Designing a minibinder against an HK97 gp10 family phage protein

Let's begin with a phenylalanine. It sits on a strand of our target, a phage protein of the HK97 gp10 family from Lactobacillales, and it offers a binder both an aromatic ring to cover and a backbone to hydrogen-bond with. Our starting design is a 67-residue minibinder, with two pairs of helices joined by a long loop. Every structure and binding effect here is a computed estimate, and only experiments could confirm it.

Here is the target: MVEIKITNLEQALGKIDAIPEKLTVGLTKATDSLLDLVDENVVQNLGSVRYGNGEINRQNHREIKCVKGMVKGRFWNDSEIGVYREFGTGPVGEENHSDISPDVFPTYTQDRWFIPVNDVDIDLQSVYGIPKIKIQGEEFFMTRGQPARPWMYPAGKKAEEQSEKIITQEVNKALKELE

And here is the starting binder: MMSLQEQMKEANRRGDDKRYNELYDEAAAQHGDISPLPPISIARALDILKAKGASPEEREEFLRLAR

The two are predicted to dock like this:
Amino acid sequence: MVEIKITNLEQALGKIDAIPEKLTVGLTKATDSLLDLVDENVVQNLGSVRYGNGEINRQNHREIKCVKGMVKGRFWNDSEIGVYREFGTGPVGEENHSDISPDVFPTYTQDRWFIPVNDVDIDLQSVYGIPKIKIQGEEFFMTRGQPARPWMYPAGKKAEEQSEKIITQEVNKALKELE
Amino acid sequence: MMSLQEQMKEANRRGDDKRYNELYDEAAAQHGDISPLPPISIARALDILKAKGASPEEREEFLRLAR
């Protein structure tokens, strides 16, 4: 989940006792533009994903709330597989997750993970060296996990780098409309 | 002169997760990223086997192989 809070703008507006409605419109547009940028970054970061890309992107959500002179934007994703990609899984993910959000501390199971062979159209054994086992006619790839491949955290971080510019542009546009 | 996939298979067999991770990005670039696939837990896999009629002995063998 990536939450975008416009904190610096909130502090500036708190110093202006009578915030005009047009300024709130400008802040809302800035927040909307930042959420668009997060969305674009998410789509770009997931562009190399062969399996589940559409499923992950269909679970993106966003909201903008305006309460007591504060505009807050949220962008999040409900996908379970999106979580596995973000943080990694198993011993493999435990070994390689240095690029995840520094505010998150995942626990990695040491047990093997399984992928039913019929859930994929790729032979993971011949492609990724992931062994198969067969019990009672059921086949599973038996994986030690996957590395973290963060997609949400860097999307939000990249959008934040543009936050001052976007806020300034939209607020200035809104103030010109007051003239 | 082991292929990338043979090197990954050996790293997986040995439990050499550091080596496996070093090879992972190249394999993903060649064949597509498998990261979003929904792996299932041992418990869920056992439920599937039980639903398909696996005996208690077969389920114990699965657990032994999964360790």
């Amino acid at each position: 989940m990536v939450e975008i809070k416009i904190t610096n703008l909130e502090q500036a507006l708190g110093k202006i006792d009578a915030i005009p409605e047009k300024l709130t419109v400008g802040l809302t547009k800035a927040t909307d533009s930042l959420l668009d940028l997060v969305d674009e970054n998410v789509v770009q970061n997931l562009g190399s994903v062969r399996y589940g890309n559409g499923e992950i992107n269909r679970q993106n959500h966003r909201e903008i709330k305006c309460v007591k002179g504060m505009v807050k934007g949220r962008f999040w994703n409900d996908s379970e597989i999106g979580v596995y990609r973000e943080f990694g899984t198993g011993p493999v993910g435990e070994e390689n997750h240095s690029d995840i959000s520094p505010d998150v501390f995942p626990t990695y199971t040491q047990d093997r993970w399984f992928i039913p062979v019929n859930d994929v159209d790729i032979d993971l054994q011949s492609v990724y060296g992931i062994p198969k086992i067969k019990i009672q006619g059921e086949e599973f790839f038996m994986t030690r996990g996957q590395p973290a491949r963060p997609w949400m955290y860097p999307a939000g971080k990249k959008a934040e780098e543009q936050s001052e510019k976007i806020i300034t542009q939209e607020v200035n546009k809104a103030l010109k409309e007051l003239e | 002169m082991m292929s990338l996939q043979e090197q990954m298979k050996e790293a997986n067999r040995r439990g050499d997760d550091k080596r496996y991770n070093e090879l992972y990005d190249e394999a993903a670039a060649q064949h597509g990223d498998i990261s979003p696939l929904p792996p299932i837990s041992i418990a869920r896999a056992l439920d599937i086997l039980k639903a398909k009629g696996a005996s208690p002995e077969e389920r114990e063998e699965f657990l032994r192989l999964a360790r």

That phenylalanine is the target's F114, and the binder's I40, I42, A45, F62 and A66 gather around it. Each variant is made from the running best and compared with it, beginning with the starting design.

The first variant is N12->S, in helix 1, where the asparagine rests against the target's P131 and R144. The mutation is predicted to be neutral, so N12 stays. Serine keeps P131 and lets go of R144, while the binder's K9 and R13 come into contact with P131. Those neighbours may make up for the shorter side chain.

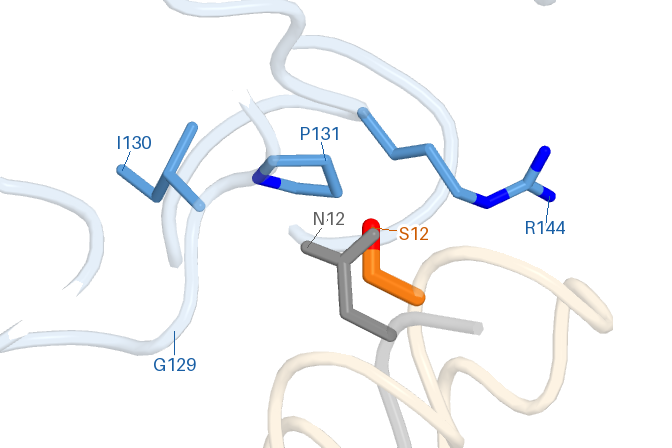
The N12->S site, with the old side chain in gray, the new one in orange, and target residues including P131 and R144 in blue. In every panel, a dashed line is a polar contact in that particular model; the discussion ignores those that don't recur across predictions.

Next, Y24->P comes together with L37->Y. In helix 2, Y24 lies against the target's P147, and in the loop, L37 touches the target's V120 and L124. The result is a large predicted loss, and both mutations are dropped. The binder cannot be placed reliably on the target, so we have no contacts to read. Proline may disrupt the helix, or tyrosine may fit the leucine's site poorly, but we cannot separate the two.

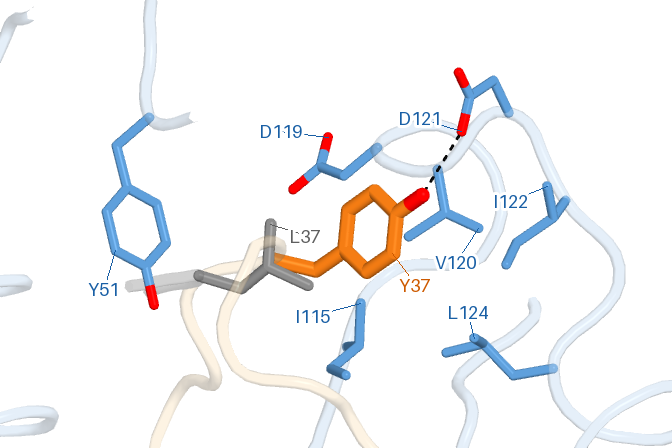
L37->Y, shown with the target's I115, V120 and L124.

In helix 3, L49->N replaces a leucine that contacts the target's I135, E138 and F140. Predicted affinity is about the same, and the running best stands. Asparagine reaches only I135, while the binder's I40 picks up F140. That cover from another nonpolar side chain may be why a polar residue is tolerated.

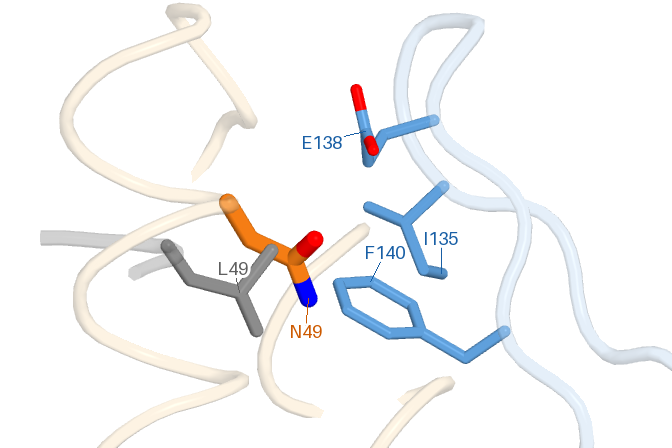
L49->N beside the target's I135, E138 and F140.

Now take D25->E, in helix 2, where the aspartate forms a salt bridge with the target's R149. This variant is expected to be a stronger binder, and it becomes the running best. Glutamate keeps the bridge, and the binder's D33 now also settles against R149. The charge is unchanged, so perhaps the extra methylene lets the acid meet the arginine in a more relaxed geometry.

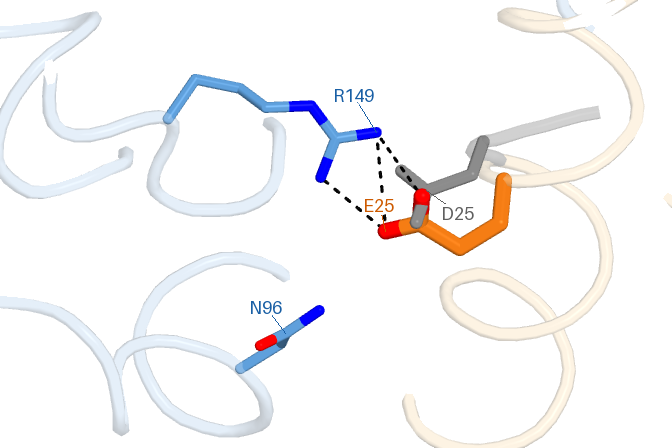
D25->E with the target's N96 and R149.

The next variant pairs A28->G in helix 2 with I48->M in helix 3. The alanine only grazes the target's R149, and the isoleucine leans on the target's F140. Predicted affinity is lower, so neither is kept. Methionine reaches the target's P116 as well as F140, and glycine just brushes the target's Y128. Meanwhile the binder's E25 loses its salt bridge to R149, and its G32 loses a backbone hydrogen bond to Y128. A glycine loosening helix 2 would fit those nearby losses, though the methionine may share the blame.

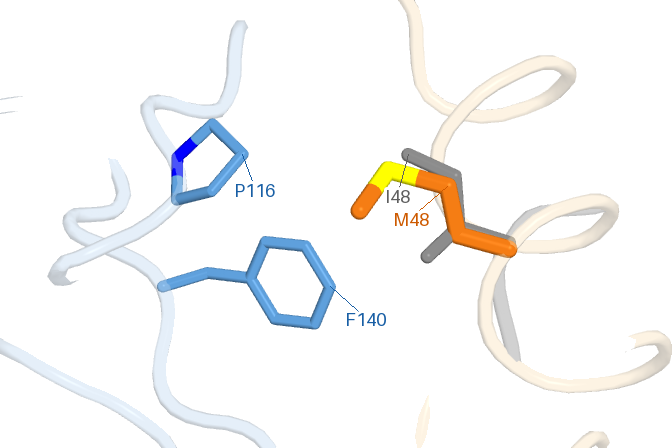
I48->M next to the target's P116 and F140.

Consider H31->N together with P39->Q. At the end of helix 2, H31 touches the target's V127 and makes a backbone hydrogen bond to its R50. In the loop, P39 sits against the target's Y84 and W113. The pair is predicted to be beneficial, and both join E25 in the running best. Asparagine retains only V127. Glutamine keeps the aromatic neighbours and adds hydrogen bonds to the target's T89 and Q146. The binder's S35 and L37 also gain backbone hydrogen bonds, to the target's R85 and Q146 respectively, although its D33 gives up a salt bridge to R85. Better anchoring of the loop is a plausible reason, but neither mutation is tested alone.

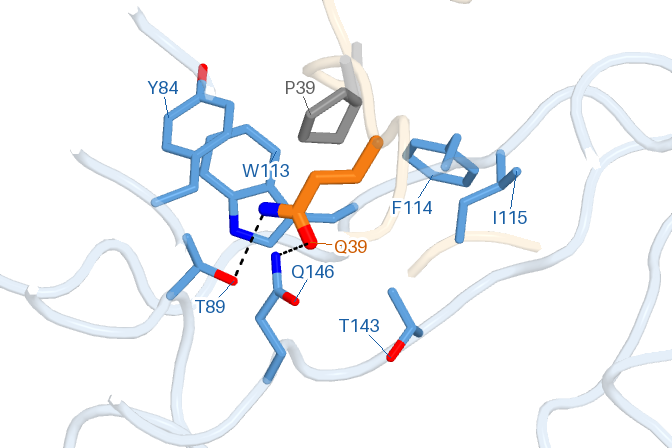
P39->Q among the target's Y84, T89, W113 and Q146.

One position back is P38->E. In the running best, this loop proline nestles among the target's Y51, I115, D119 and V120. The variant is expected to be a weaker binder, and proline stays. Glutamate makes only glancing contact with the target's I81, F114 and I115, and the binder's S35 and P36 lose contacts with the target's R85. A compact ring that restrains the backbone probably suits this largely nonpolar spot better than a flexible acid does.

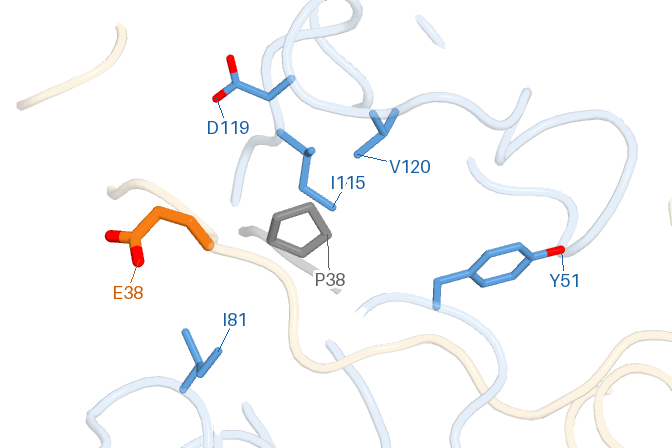
P38->E, with the target's Y51, I81, I115, D119 and V120 around it.

Earlier in the loop, I34->P changes an isoleucine that lies against the target's Y128. Here we get a predicted gain, and P34 is carried forward. Proline holds the same tyrosine contact, and the binder's E25 adds a hydrogen bond to the target's N96. The contacts at position 34 don't explain the gain, but proline may help hold the loop in its bound shape.

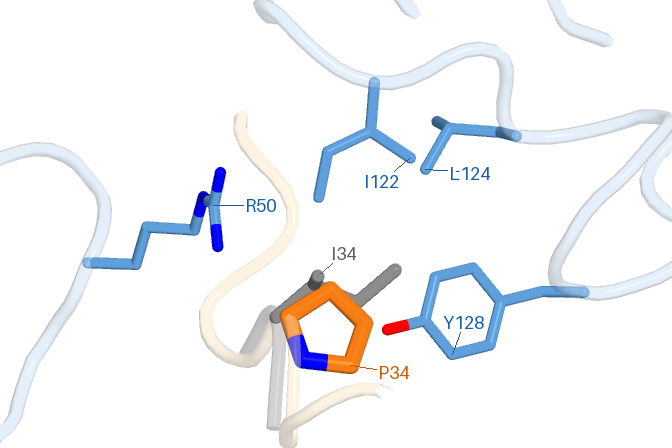
I34->P near the target's L124 and Y128.

Over in helix 2, D17->K reverses a charge. The aspartate touches the target's P91 and E95 and forms a salt bridge with its R144. Predicted affinity is far lower, and D17 is retained. Lysine contacts only E95, so the bridge is gone, as are hydrogen bonds from the binder's N21 and S35 to the target's N96 and R85. The likely trouble is a positive charge where the arginine had an acidic partner.

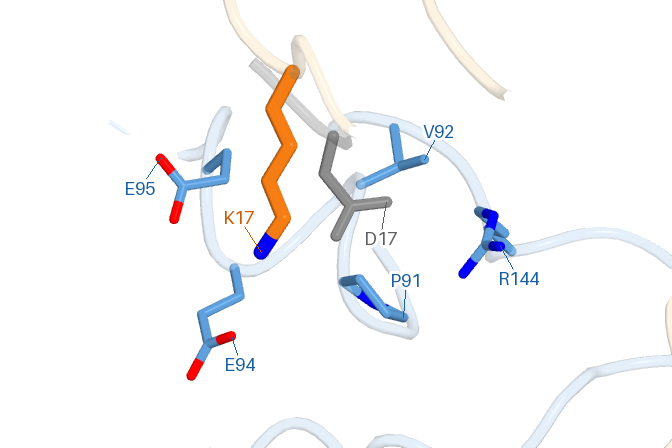
D17->K with the target's P91, E95 and R144.

A turn along that helix, Y20->F removes a hydroxyl. The tyrosine rests on the target's V92 and hydrogen-bonds to the backbone of its Y128. Predicted affinity hardly moves, and we keep Y20. Phenylalanine holds on to V92 without that bond, while the binder's N31 gains a backbone hydrogen bond to Y128. Either the hydroxyl contributes little, or the new bond may offset its loss.

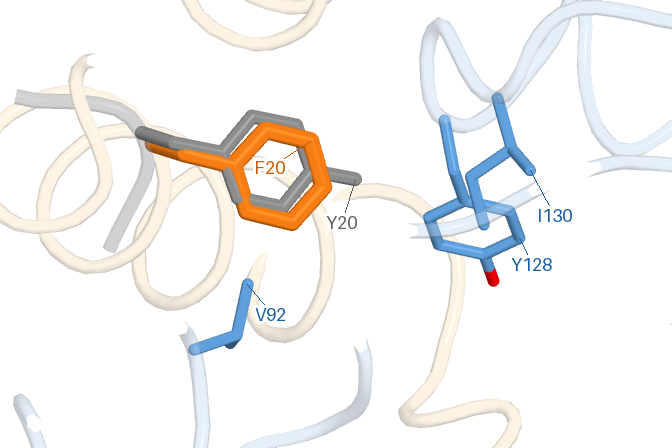
Y20->F alongside the target's V92, Y128 and I130.

Then we have G53->L with A66->R. G53, in the loop after helix 3, scarcely meets the target's Q136, while A66 in helix 4 touches the target's F114. This variant is expected to be a much weaker binder and is set aside. Leucine adds almost no contact. Arginine leaves F114, forming a salt bridge with the target's D111 and a backbone hydrogen bond with its R112, and farther away, hydrogen bonds to the target's N96 and R85 disappear. Lost cover on F114 could be the cost, or the turn may need glycine's flexibility.

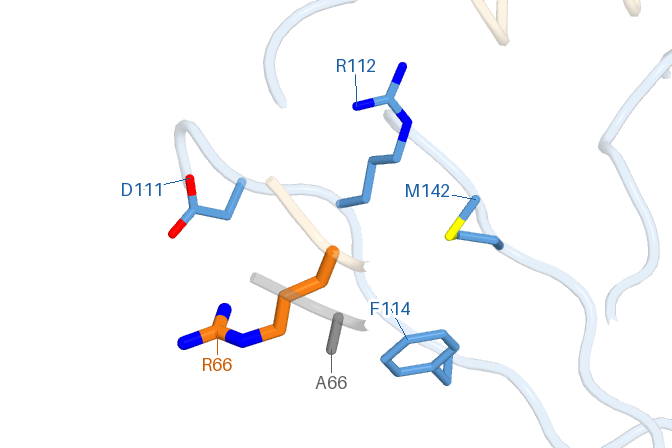
A66->R beside the target's D111, R112 and F114.

Also in helix 4, E58->Q alters a glutamate that contacts the target's Q136. The prediction is neutral, leaving the running best as it is. Glutamine keeps the contact and adds a hydrogen bond to Q136. Such a bond may simply replace one to water, with little net benefit.

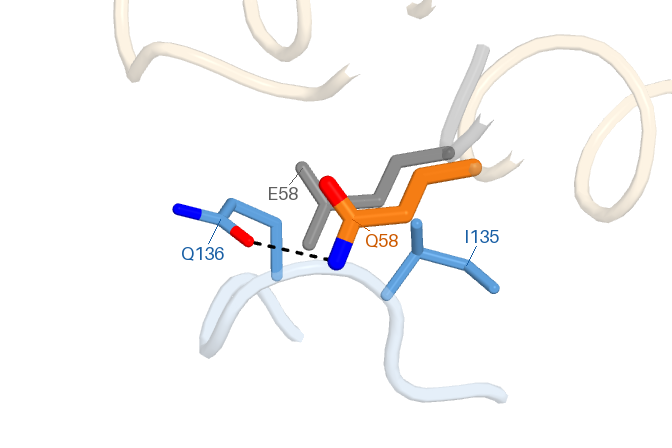
E58->Q with the target's I135 and Q136.

What about A45->F? This helix 3 alanine faces the target's F114 and F140. The mutation is predicted to be strongly deleterious, so alanine remains. The new ring touches both phenylalanines and the target's I135, and the binder's R44 finds a salt bridge with the target's E80. Yet contacts with the target's N96, R85 and Q146 are lost. The added bulk seems to shift the binder, at the expense of other parts of the interface.

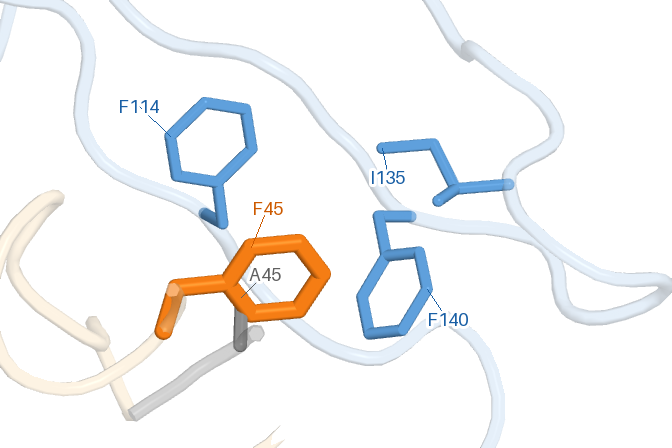
A45->F against the target's F114, I135 and F140.

Another variant combines P38->I and K52->H. The loop proline contacts the target's Y51, I115, D119 and V120, and the helix 3 lysine forms a salt bridge with the target's E138. Together they bring a large predicted loss, and neither goes forward. Isoleucine keeps only Y51, and histidine trades the salt bridge for a hydrogen bond. Both could matter, though the thinner contact at position 38 echoes the glutamate variant and suggests that proline's shape is what fits there.

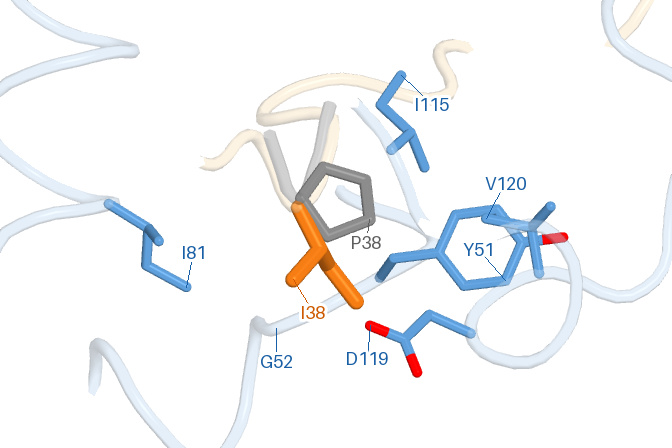
P38->I amid the target's Y51, I115, D119 and V120.

Now look at Q39->K with L65->Y. The loop glutamine lies against the target's Y84 and W113 and hydrogen-bonds to its T89 and Q146, while L65 in helix 4 only skims the target's I135 and M142. Predicted affinity is much lower, and the running best is unchanged. Lysine keeps the aromatic contacts but loses the hydrogen bonds, and tyrosine meets the target's I133. An amide can both donate and accept hydrogen bonds, whereas lysine only donates, which may explain the loss, though the bulkier tyrosine could contribute.

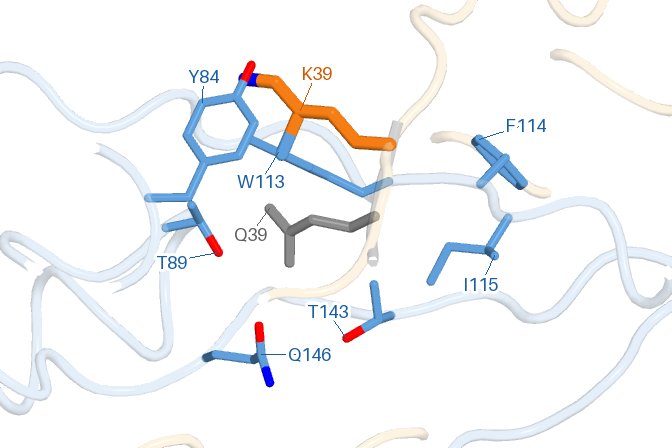
Q39->K with the target's Y84, T89, W113 and Q146.

Staying in the loop, L37->F replaces a leucine that now touches the target's I115, L124 and Q146, with a backbone hydrogen bond to Q146. This mutation is predicted to be deleterious, and leucine stays. Phenylalanine preserves all of that and also reaches the target's I130, so the contacts don't account for the outcome. An aromatic ring may simply fit less comfortably, which would agree with the earlier variant carrying tyrosine here.

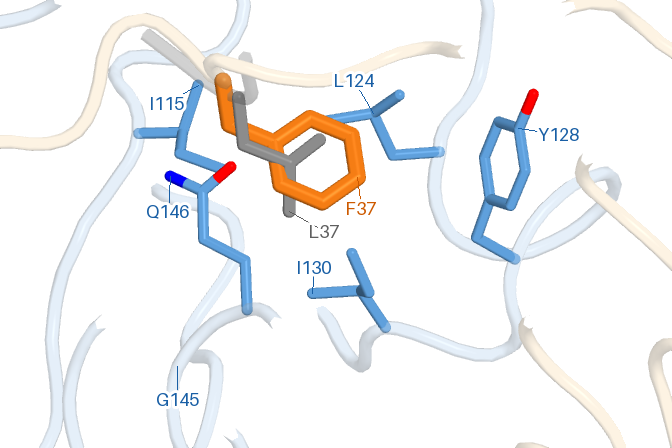
L37->F among the target's I115, L124, I130 and Q146.

The best design overall therefore carries D25->E, H31->N, I34->P and P39->Q. It is expected to be a much stronger binder than the starting design, and its interface is modelled with confidence.

Here is its sequence: MMSLQEQMKEANRRGDDKRYNELYEEAAAQNGDPSPLPQISIARALDILKAKGASPEEREEFLRLAR

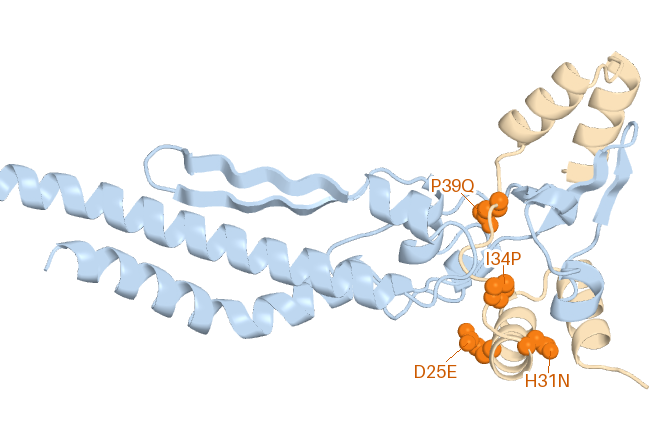
The whole final complex, with the target in pale blue, the binder in pale orange, and the side chains that differ from the start as orange spheres.

So what does this target want from a binder? Along helix 2, the predictions favor acids facing the target's arginines: aspartate at binder position 17 for R144, and glutamate at position 25 for R149. In the loop, they favor proline at 34 against the target's Y128, leucine at 37 and proline at 38 by its I115, and glutamine at 39 bonding to its T89 and Q146, a choice that arrives together with asparagine at 31. Around the target's F114 and F140, they favor close nonpolar cover, with the binder's I40 pairing backbone to backbone with F114 and a small side chain at 45. Binder positions 12, 20, 49 and 58 tolerate the substitutions tried.

The predictions argue against lysine at 17, an acid at 38, and aromatic rings at 37 or 45. With less certainty, since these come in paired mutations, they also discourage proline or glycine within helix 2 and large residues at 53 and 66. Above all, they favor changes that preserve the fit of the whole interface, because an added local contact often comes with lower predicted affinity when polar contacts elsewhere are lost.